# Substitutions in a nanobody against YbeY

The target is the endoribonuclease YbeY from *Mycoplasmopsis pulmonis*.

Target sequence: MNIINITNKSNFRFMYKKEFLKIMDIIQEKFNFKKRISVDLLITDNKEVRENNLLYRNVDKETDVLSFPFGDPDFFDHLDFIPLGSIIISHEKIVAQALEFNHSKKREFCYLFTHSLLHLLGYDHKEEDEEKIMNQYTKEIVEKLNIYR

Starting nanobody, numbered sequentially along the chain: QVQLVESGGGLVQPGGSLRLSCAASGFPVGKFTMTWVRQAPGKGPEWIATITMLGTPLYDDSTKGRFTISRDNAKNTLYLQMTSLKPEDTALYYCAKPKDPGPIPRSLDDYYRGPGTQVTVSS

Backbone model:
């Protein structure tokens, strides 16, 4: 069983843990991980995400998600699973984006979570080819869960 | 300046308990991933436990159930509660903070760490 450790610091009723675990299962299979994978996830608001963006990235702006890979597997050689990283999500930004793009909240949360997992695996949207691959994988994974527009 | 100072080590009998402390200054301990590492003479460093920036504890299987990592953000202090200690737990224990939140540290040179606190488990 893959592992997701969720902390919700907001009043938002987060109801997508099962979908997030299914996304992790798909990622584990797609990338041929032999061990369980884990992430930790903070669900919070625009204010805290902005504060964290400033603290960690020196960027004083809101964003929908921040992700922090744990890095080289040698760093965690003593673990029997693969900790991928930490993800911080603004529920306010995601809900606003769902309305703006005419998507369900479930679809928007799952899309951004999938994108964040790919980022934790080392896909970097700084290069055009990697961004296209990330977007294609994200779309395929979300569609595999029958989560459409 | 980032400083880490470990304490709470000592001589203890097998089966005993110790609580190690790591007093941090220059950064908020509750906002960064923090790790306990131990090193026995003539051996490489061994990662024991991590508490992530989000507060999630991660443990090595060999110490799981015996060791507990925690933090007190008001005191800016990291802890390692050790129980059921064994002679093979004898080592210099230190806490570590990654130098940057960016990609992948490759060596202990990528960490701030203190001088460590000696734990000796012997009859």
């Amino acid at each position: 069983m893959n592992i997701i450790n969720i902390t919700n610091k907001s009043n938002f009723r987060f109801m997508y843990k099962k979908e997030f675990l299914k996304i992790m299962d798909i990622i584990q299979e797609k990338f041929n991980f032999k061990k369980r994978i884990s992430v930790d996830l903070l669900i919070t608001d625009n204010k805290e995400v902005r504060e964290n963006n400033l603290l960690y990235r020196n960027v004083d702006k809101e964003t929908d998600v921040l992700s922090f890979p744990f890095g080289d597997p040698d760093f965690f050689d003593h673990l029997d699973f693969i900790p991928l990283g930490s993800i911080i999500i603004s529920h306010e930004k995601i809900v606003a984006q769902a309305l703006e793009f005419n998507h369900s909240k479930k679809r928007e949360f799952c899309y951004l979570f999938t994108h964040s997992l790919l980022h934790l695996l080392g896909y970097d949207h700084k290069e055009e080819d990697e961004e296209k691959i990330m977007n294609q994988y994200t779309k395929e994974i979300v569609e595999k869960l029958n989560i459409y527009r | 300046q980032v400083q880490l100072v470990e304490s709470g080590g000592g001589l203890v009998q097998p089966g005993g308990s110790l609580r190690l402390s790591c007093a941090a200054s220059g950064f908020p301990v509750g906002k960064f991933t923090m790790t306990w590492v131990r090193q026995a003479p003539g051996k490489g460093p061994e990662w024991i436990a991590t508490i992530t920036m989000l507060g999630t504890p991660l443990y090595d299987d060999s110490t799981k159930g015996r060791f507990t990592i925690s933090r007190d953000n008001a005191k800016n202090t990291l802890y390692l509660q050790m129980t059921s200690l064994k002679p093979e737990d004898t080592a210099l224990y230190y806490c570590a903070k990654p130098k940057d939140p960016g990609p992948i540290p490759r060596s202990l040179d990528d960490y701030y760490r203190g001088p460590g606190t000696q734990v000796t488990v012997s009859s």

All structures and binding effects here come from computation rather than measurement.

## Ile104→Arg

Does Ile104→Arg weaken or strengthen the binder's predicted grip? It strengthens it.

In the binder's CDR3 loop, Ile104 rests against target Asp72. Arginine instead lies along target Pro69 and Phe70 and hydrogen-bonds to the backbones of Phe70 and Leu120. A long, positively charged side chain probably suits this region's backbone oxygens and nearby acid better than a branched hydrocarbon does. This mutant becomes the running best.

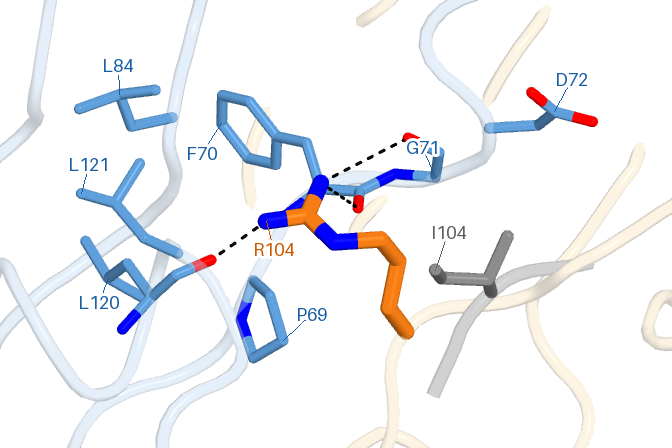
Ile104→Arg, with the old side chain in gray, the new one in orange, and target residues including Pro69, Phe70, Asp72 and Leu120 in blue. Each close-up shows one of several predicted models, with close polar atoms joined by dashes; the discussion ignores those that don't recur across predictions.

## Met53→Leu/Pro103→Val

Is Met53→Leu/Pro103→Val a mutant I'd regret ordering? No, it is predicted to improve binding.

In CDR2, Leu53 keeps methionine's contacts with target Phe68 and Ser86 but gives up Tyr56. In CDR3, position 103 only grazes target Pro69 as either residue. Binder Arg104 also loses its hydrogen bond to target Phe70. The less flexible leucine may settle more easily against the target, but this pair alone cannot show which substitution helps. Both are carried forward.

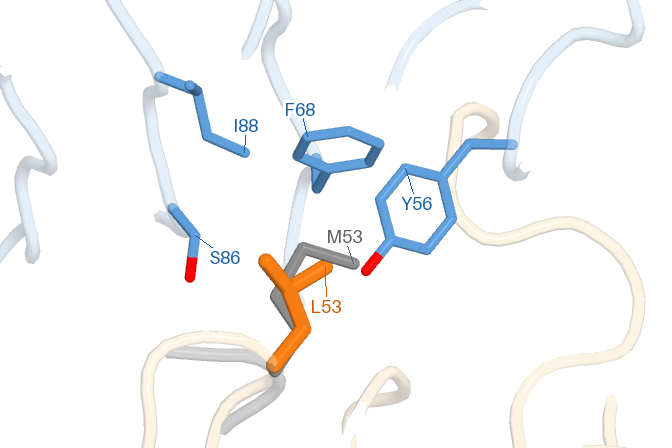
Met53→Leu beside target Tyr56, Phe68, Ser86 and Ile88.

## Arg106→Thr

Does Arg106→Thr disrupt association with the target? No, modelled association is about the same.

Either side chain at this CDR3 position merely brushes target Asp72, which suggests that the arginine's charge contributes little. Elsewhere, binder Arg104 regains its bond to target Phe70, while binder Leu108 leaves target Phe75. The running best keeps Arg106.

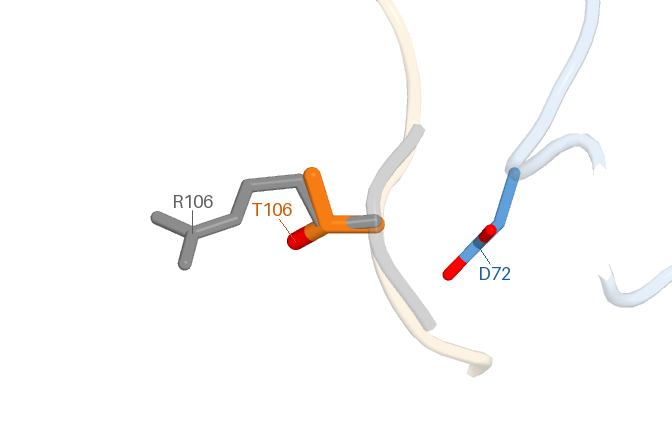
Arg106→Thr near target Asp72.

## Leu54→Val

Is the Leu54→Val mutant predicted to be the better binder? No, it is predicted to be worse.

Leu54 in CDR2 spans target strand residues Asp40, Leu41, Leu42, Ser86 and Ile88. Valine, a carbon shorter, reaches only Asp40 and Leu42. Being hydrophobic is apparently not enough without the length to cover this patch. Leu54 stays.

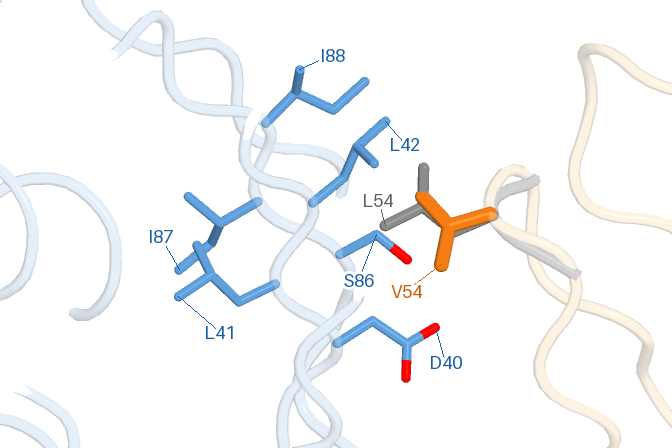
Leu54→Val against target residues including Asp40, Leu42, Ser86 and Ile88.

## Leu53→Met

Does restoring methionine with Leu53→Met tighten or loosen the computed grip? It loosens it.

Met53 recovers target Tyr56 while keeping Phe68 and Ser86, but its CDR2 neighbors Thr52 and Thr56 no longer sit snugly against target Asp40. Because binder Val103 remains in place, this reversal isolates a preference for leucine, perhaps because it lets the surrounding loop seat better. The running best retains Leu53.

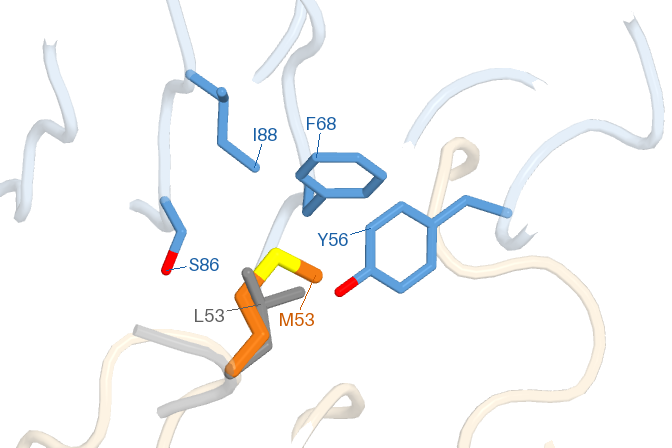
Leu53→Met with target Tyr56, Phe68, Ser86 and Ile88.

## Leu54→Lys

Would I regret ordering Leu54→Lys? Probably, since predicted binding gets far worse.

Leucine covers the target patch around Leu42 and Ile88, whereas the lysine mutant cannot be placed reliably on the target, so its contacts are unknown. A likely cause is the cost of burying a charge among hydrophobic side chains, even with target Asp40 close by. The substitution is dropped.

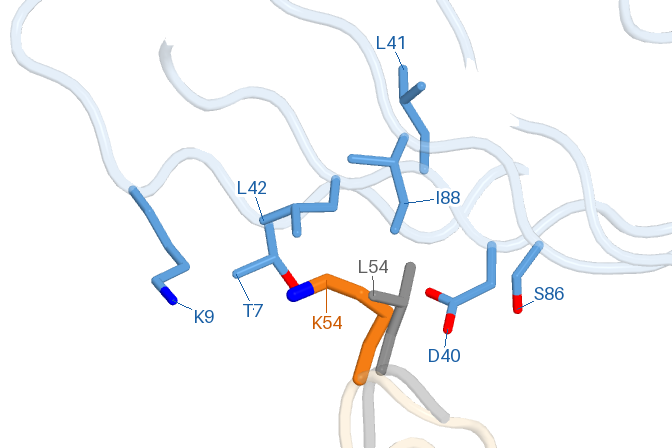
Leu54→Lys with target residues including Lys9, Asp40, Leu42 and Ile88.

## Thr33→Phe/Pro105→Trp

Does Thr33→Phe/Pro105→Trp interfere with association? Yes, predicted association is weaker.

In CDR1, Phe33 presses against target Phe70, which threonine scarcely reaches. In CDR3, Pro105 contacts target Gly71, while Trp105 also covers Pro69 and Phe70 and shares a backbone hydrogen bond with Asp72. Elsewhere, binder Trp47 loses target Leu79.

The added contacts do not explain the decline. Two bulky rings may crowd the same target loop, but neither can be blamed individually, and neither is kept.

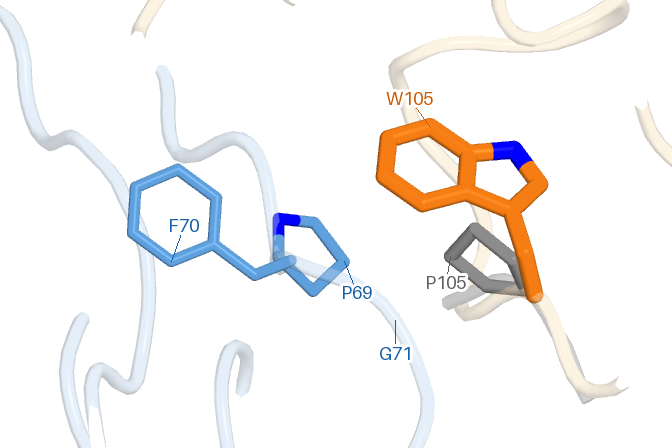
Pro105→Trp alongside target Pro69, Phe70 and Gly71.

## Arg104→Lys

Is Arg104→Lys expected to make a better binder? No, the prediction is comparable.

In the running best, Arg104 now lies against target Pro69 and Gly71. Lysine keeps Pro69 and trades Gly71 for Pro73. Length and positive charge, which both residues offer, may matter more than arginine's particular hydrogen bonds. Arg104 remains.

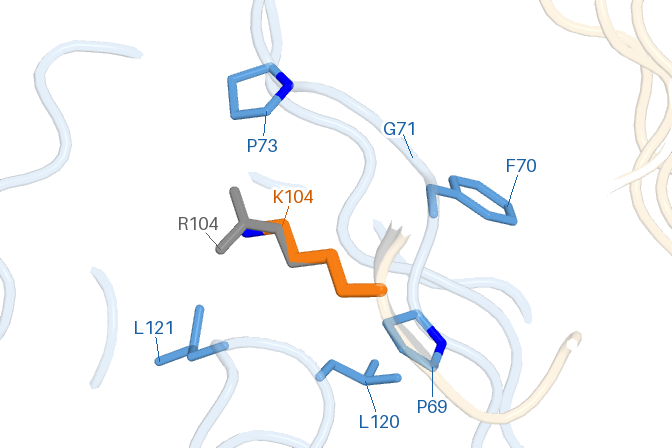
Arg104→Lys near target residues including Pro69, Gly71 and Pro73.

## Lys31→Val

Does Lys31→Val strengthen or weaken the modelled hold on YbeY? It weakens it.

Lys31 in CDR1 leans on Leu55 in a target helix and makes a backbone hydrogen bond to target Tyr56. Valine preserves the bond but loses Leu55, suggesting that lysine's long hydrocarbon stem provides useful packing. Binder Leu58 also loses target Phe70 and Pro83, so the cost may not be purely local. Lys31 stays.

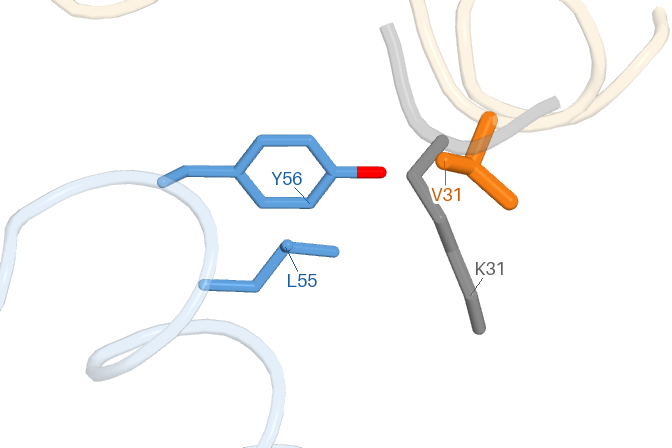
Lys31→Val beside target Leu55 and Tyr56.

## Lys31→Tyr

Is Lys31→Tyr an order I'd come to regret? Probably, as computed binding gets worse.

Tyrosine keeps lysine's backbone bond and its contact with target Leu55, and adds packing against target Tyr56. These local contacts do not explain the result. Farther away, binder Trp47 loses target Leu79 and binder Thr56 loses its packing against target Asp40, so the rigid ring may shift how the nanobody sits. The running best is unchanged.

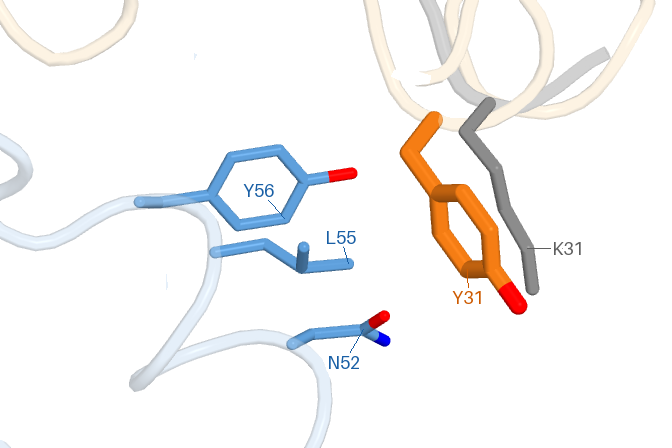
Lys31→Tyr with target Asn52, Leu55 and Tyr56.

## Leu58→Met

Does Leu58→Met disturb the binder's association with YbeY? No, it is predicted to be essentially unaffected.

Both side chains at this CDR2 position nestle against target Phe70, Phe81 and Pro83. This nonpolar patch seems to accept either medium-sized hydrophobic residue. A salt bridge appears between binder Arg104 and target Asp72, while binder Trp47 and Leu108 lose target Phe75. Leu58 is retained.

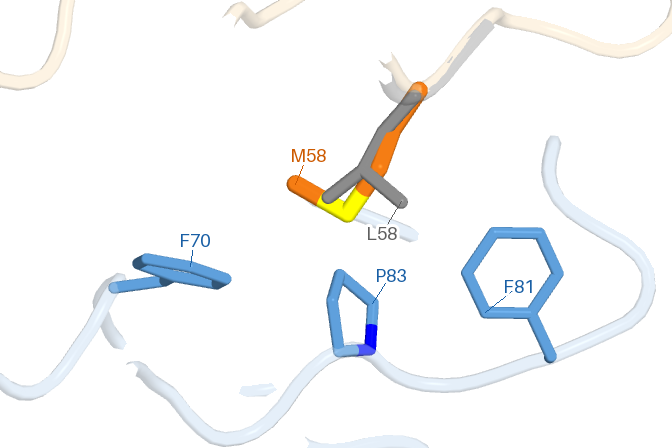
Leu58→Met against target Phe70, Phe81 and Pro83.

## Pro57→Leu

Is the Pro57→Leu mutant predicted to bind better? Yes, slightly.

Neither residue at this CDR2 position makes lasting contact with the target. Elsewhere, binder Asp61 gains target His78, and binder Arg104 trades target Gly71 for Pro73. The contacts offer no direct explanation, though removing proline's backbone constraint might let the loop adjust. Leu57 joins the running best.

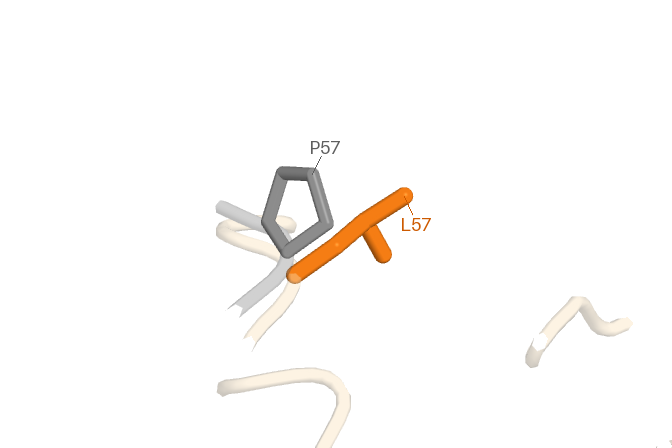
Pro57→Leu, with no target residue close enough to be drawn.

## Gly102→Met

Does Gly102→Met loosen or tighten the predicted grip? It tightens it slightly.

Lacking a side chain, Gly102 in CDR3 only skims target Ser67, Phe68, Pro69 and His119. Methionine settles against target Tyr56, Arg57, Leu66 and Phe68. Its flexible, nonpolar chain plausibly fills unused space between a target helix and strand. Met102 is carried forward.

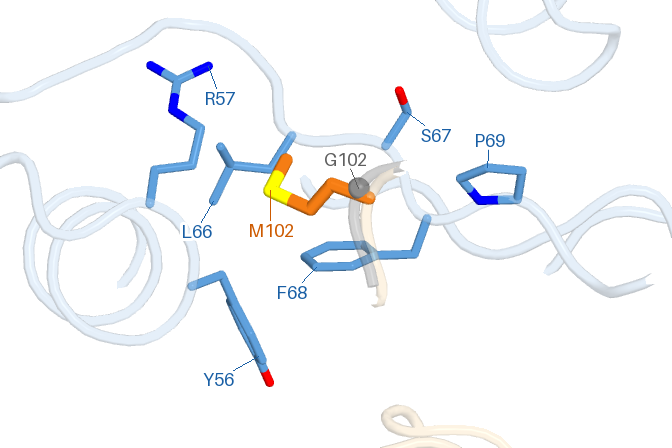
Gly102→Met among target residues including Tyr56, Arg57, Leu66 and Phe68.

## Thr56→Met

Would I be sorry to have ordered Thr56→Met? Not really, since expected binding is about the same.

Thr56 in CDR2 touches target Asp40 and hydrogen-bonds to it. Methionine forfeits the bond but keeps the contact and reaches target Asn5, while binder Leu108 and Tyr111 gain target Phe75. The extra packing may offset the lost bond. The running best keeps Thr56.

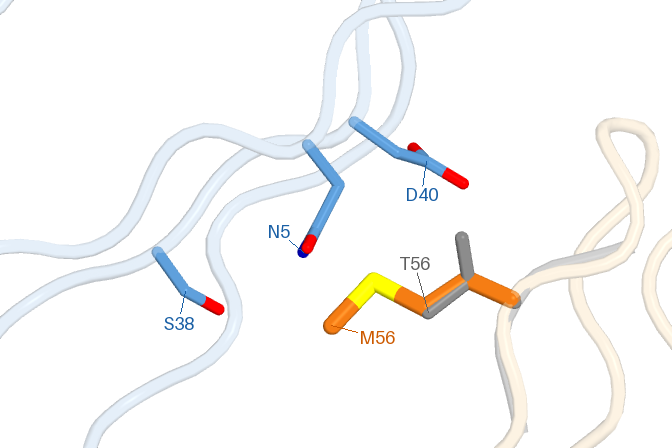
Thr56→Met near target Asn5, Ser38 and Asp40.

## Met53→Leu/Pro57→Leu/Gly102→Met/Pro103→Val/Ile104→Arg

The best design overall combines these substitutions. It is predicted to bind far better than the starting nanobody, and its interface is modelled with confidence.

Final sequence: QVQLVESGGGLVQPGGSLRLSCAASGFPVGKFTMTWVRQAPGKGPEWIATITLLGTLLYDDSTKGRFTISRDNAKNTLYLQMTSLKPEDTALYYCAKPKDPMVRPRSLDDYYRGPGTQVTVSS

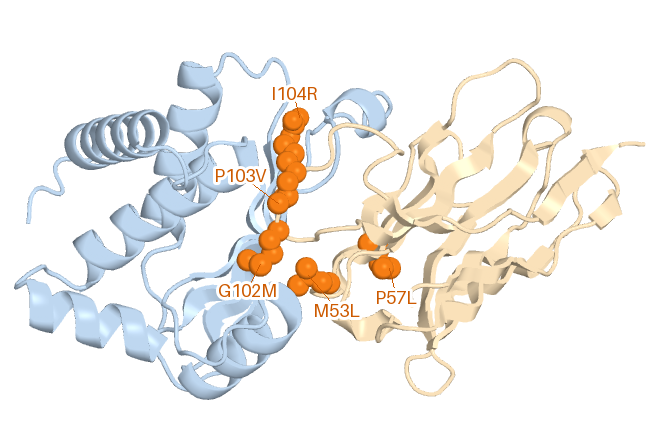
The final complex, with the target in pale blue, the binder in pale orange and the side chains that differ from the start as orange spheres.

## What YbeY wants from a binder

The predictions favor a hydrophobic center in CDR2. Binder Leu54 covers the target strands around Leu42 and Ile88, and leucine outperforms methionine at position 53, against target Phe68. Either serves at position 58, against target Phe70, Phe81 and Pro83. Binder Thr52 and Thr56 hydrogen-bond to target Asp40, though Thr56 is replaceable by methionine.

In CDR3, they favor a long, positive side chain at position 104, beside target Pro69. Methionine at binder position 102 adds a small predicted gain, as does leucine at 57 in CDR2. Around the edges, binder Lys31 and Phe32 meet target Leu55 and Tyr56, while framework residues Trp47, Asp60 and Asp61 meet target Phe75 and His78.

The predictions argue most strongly against lysine at binder position 54. They also disfavor shortening that residue to valine, replacing Lys31 with valine or tyrosine, and introducing Phe33 and Trp105 together. On this target, a side chain that touches more residues does not reliably improve predicted binding.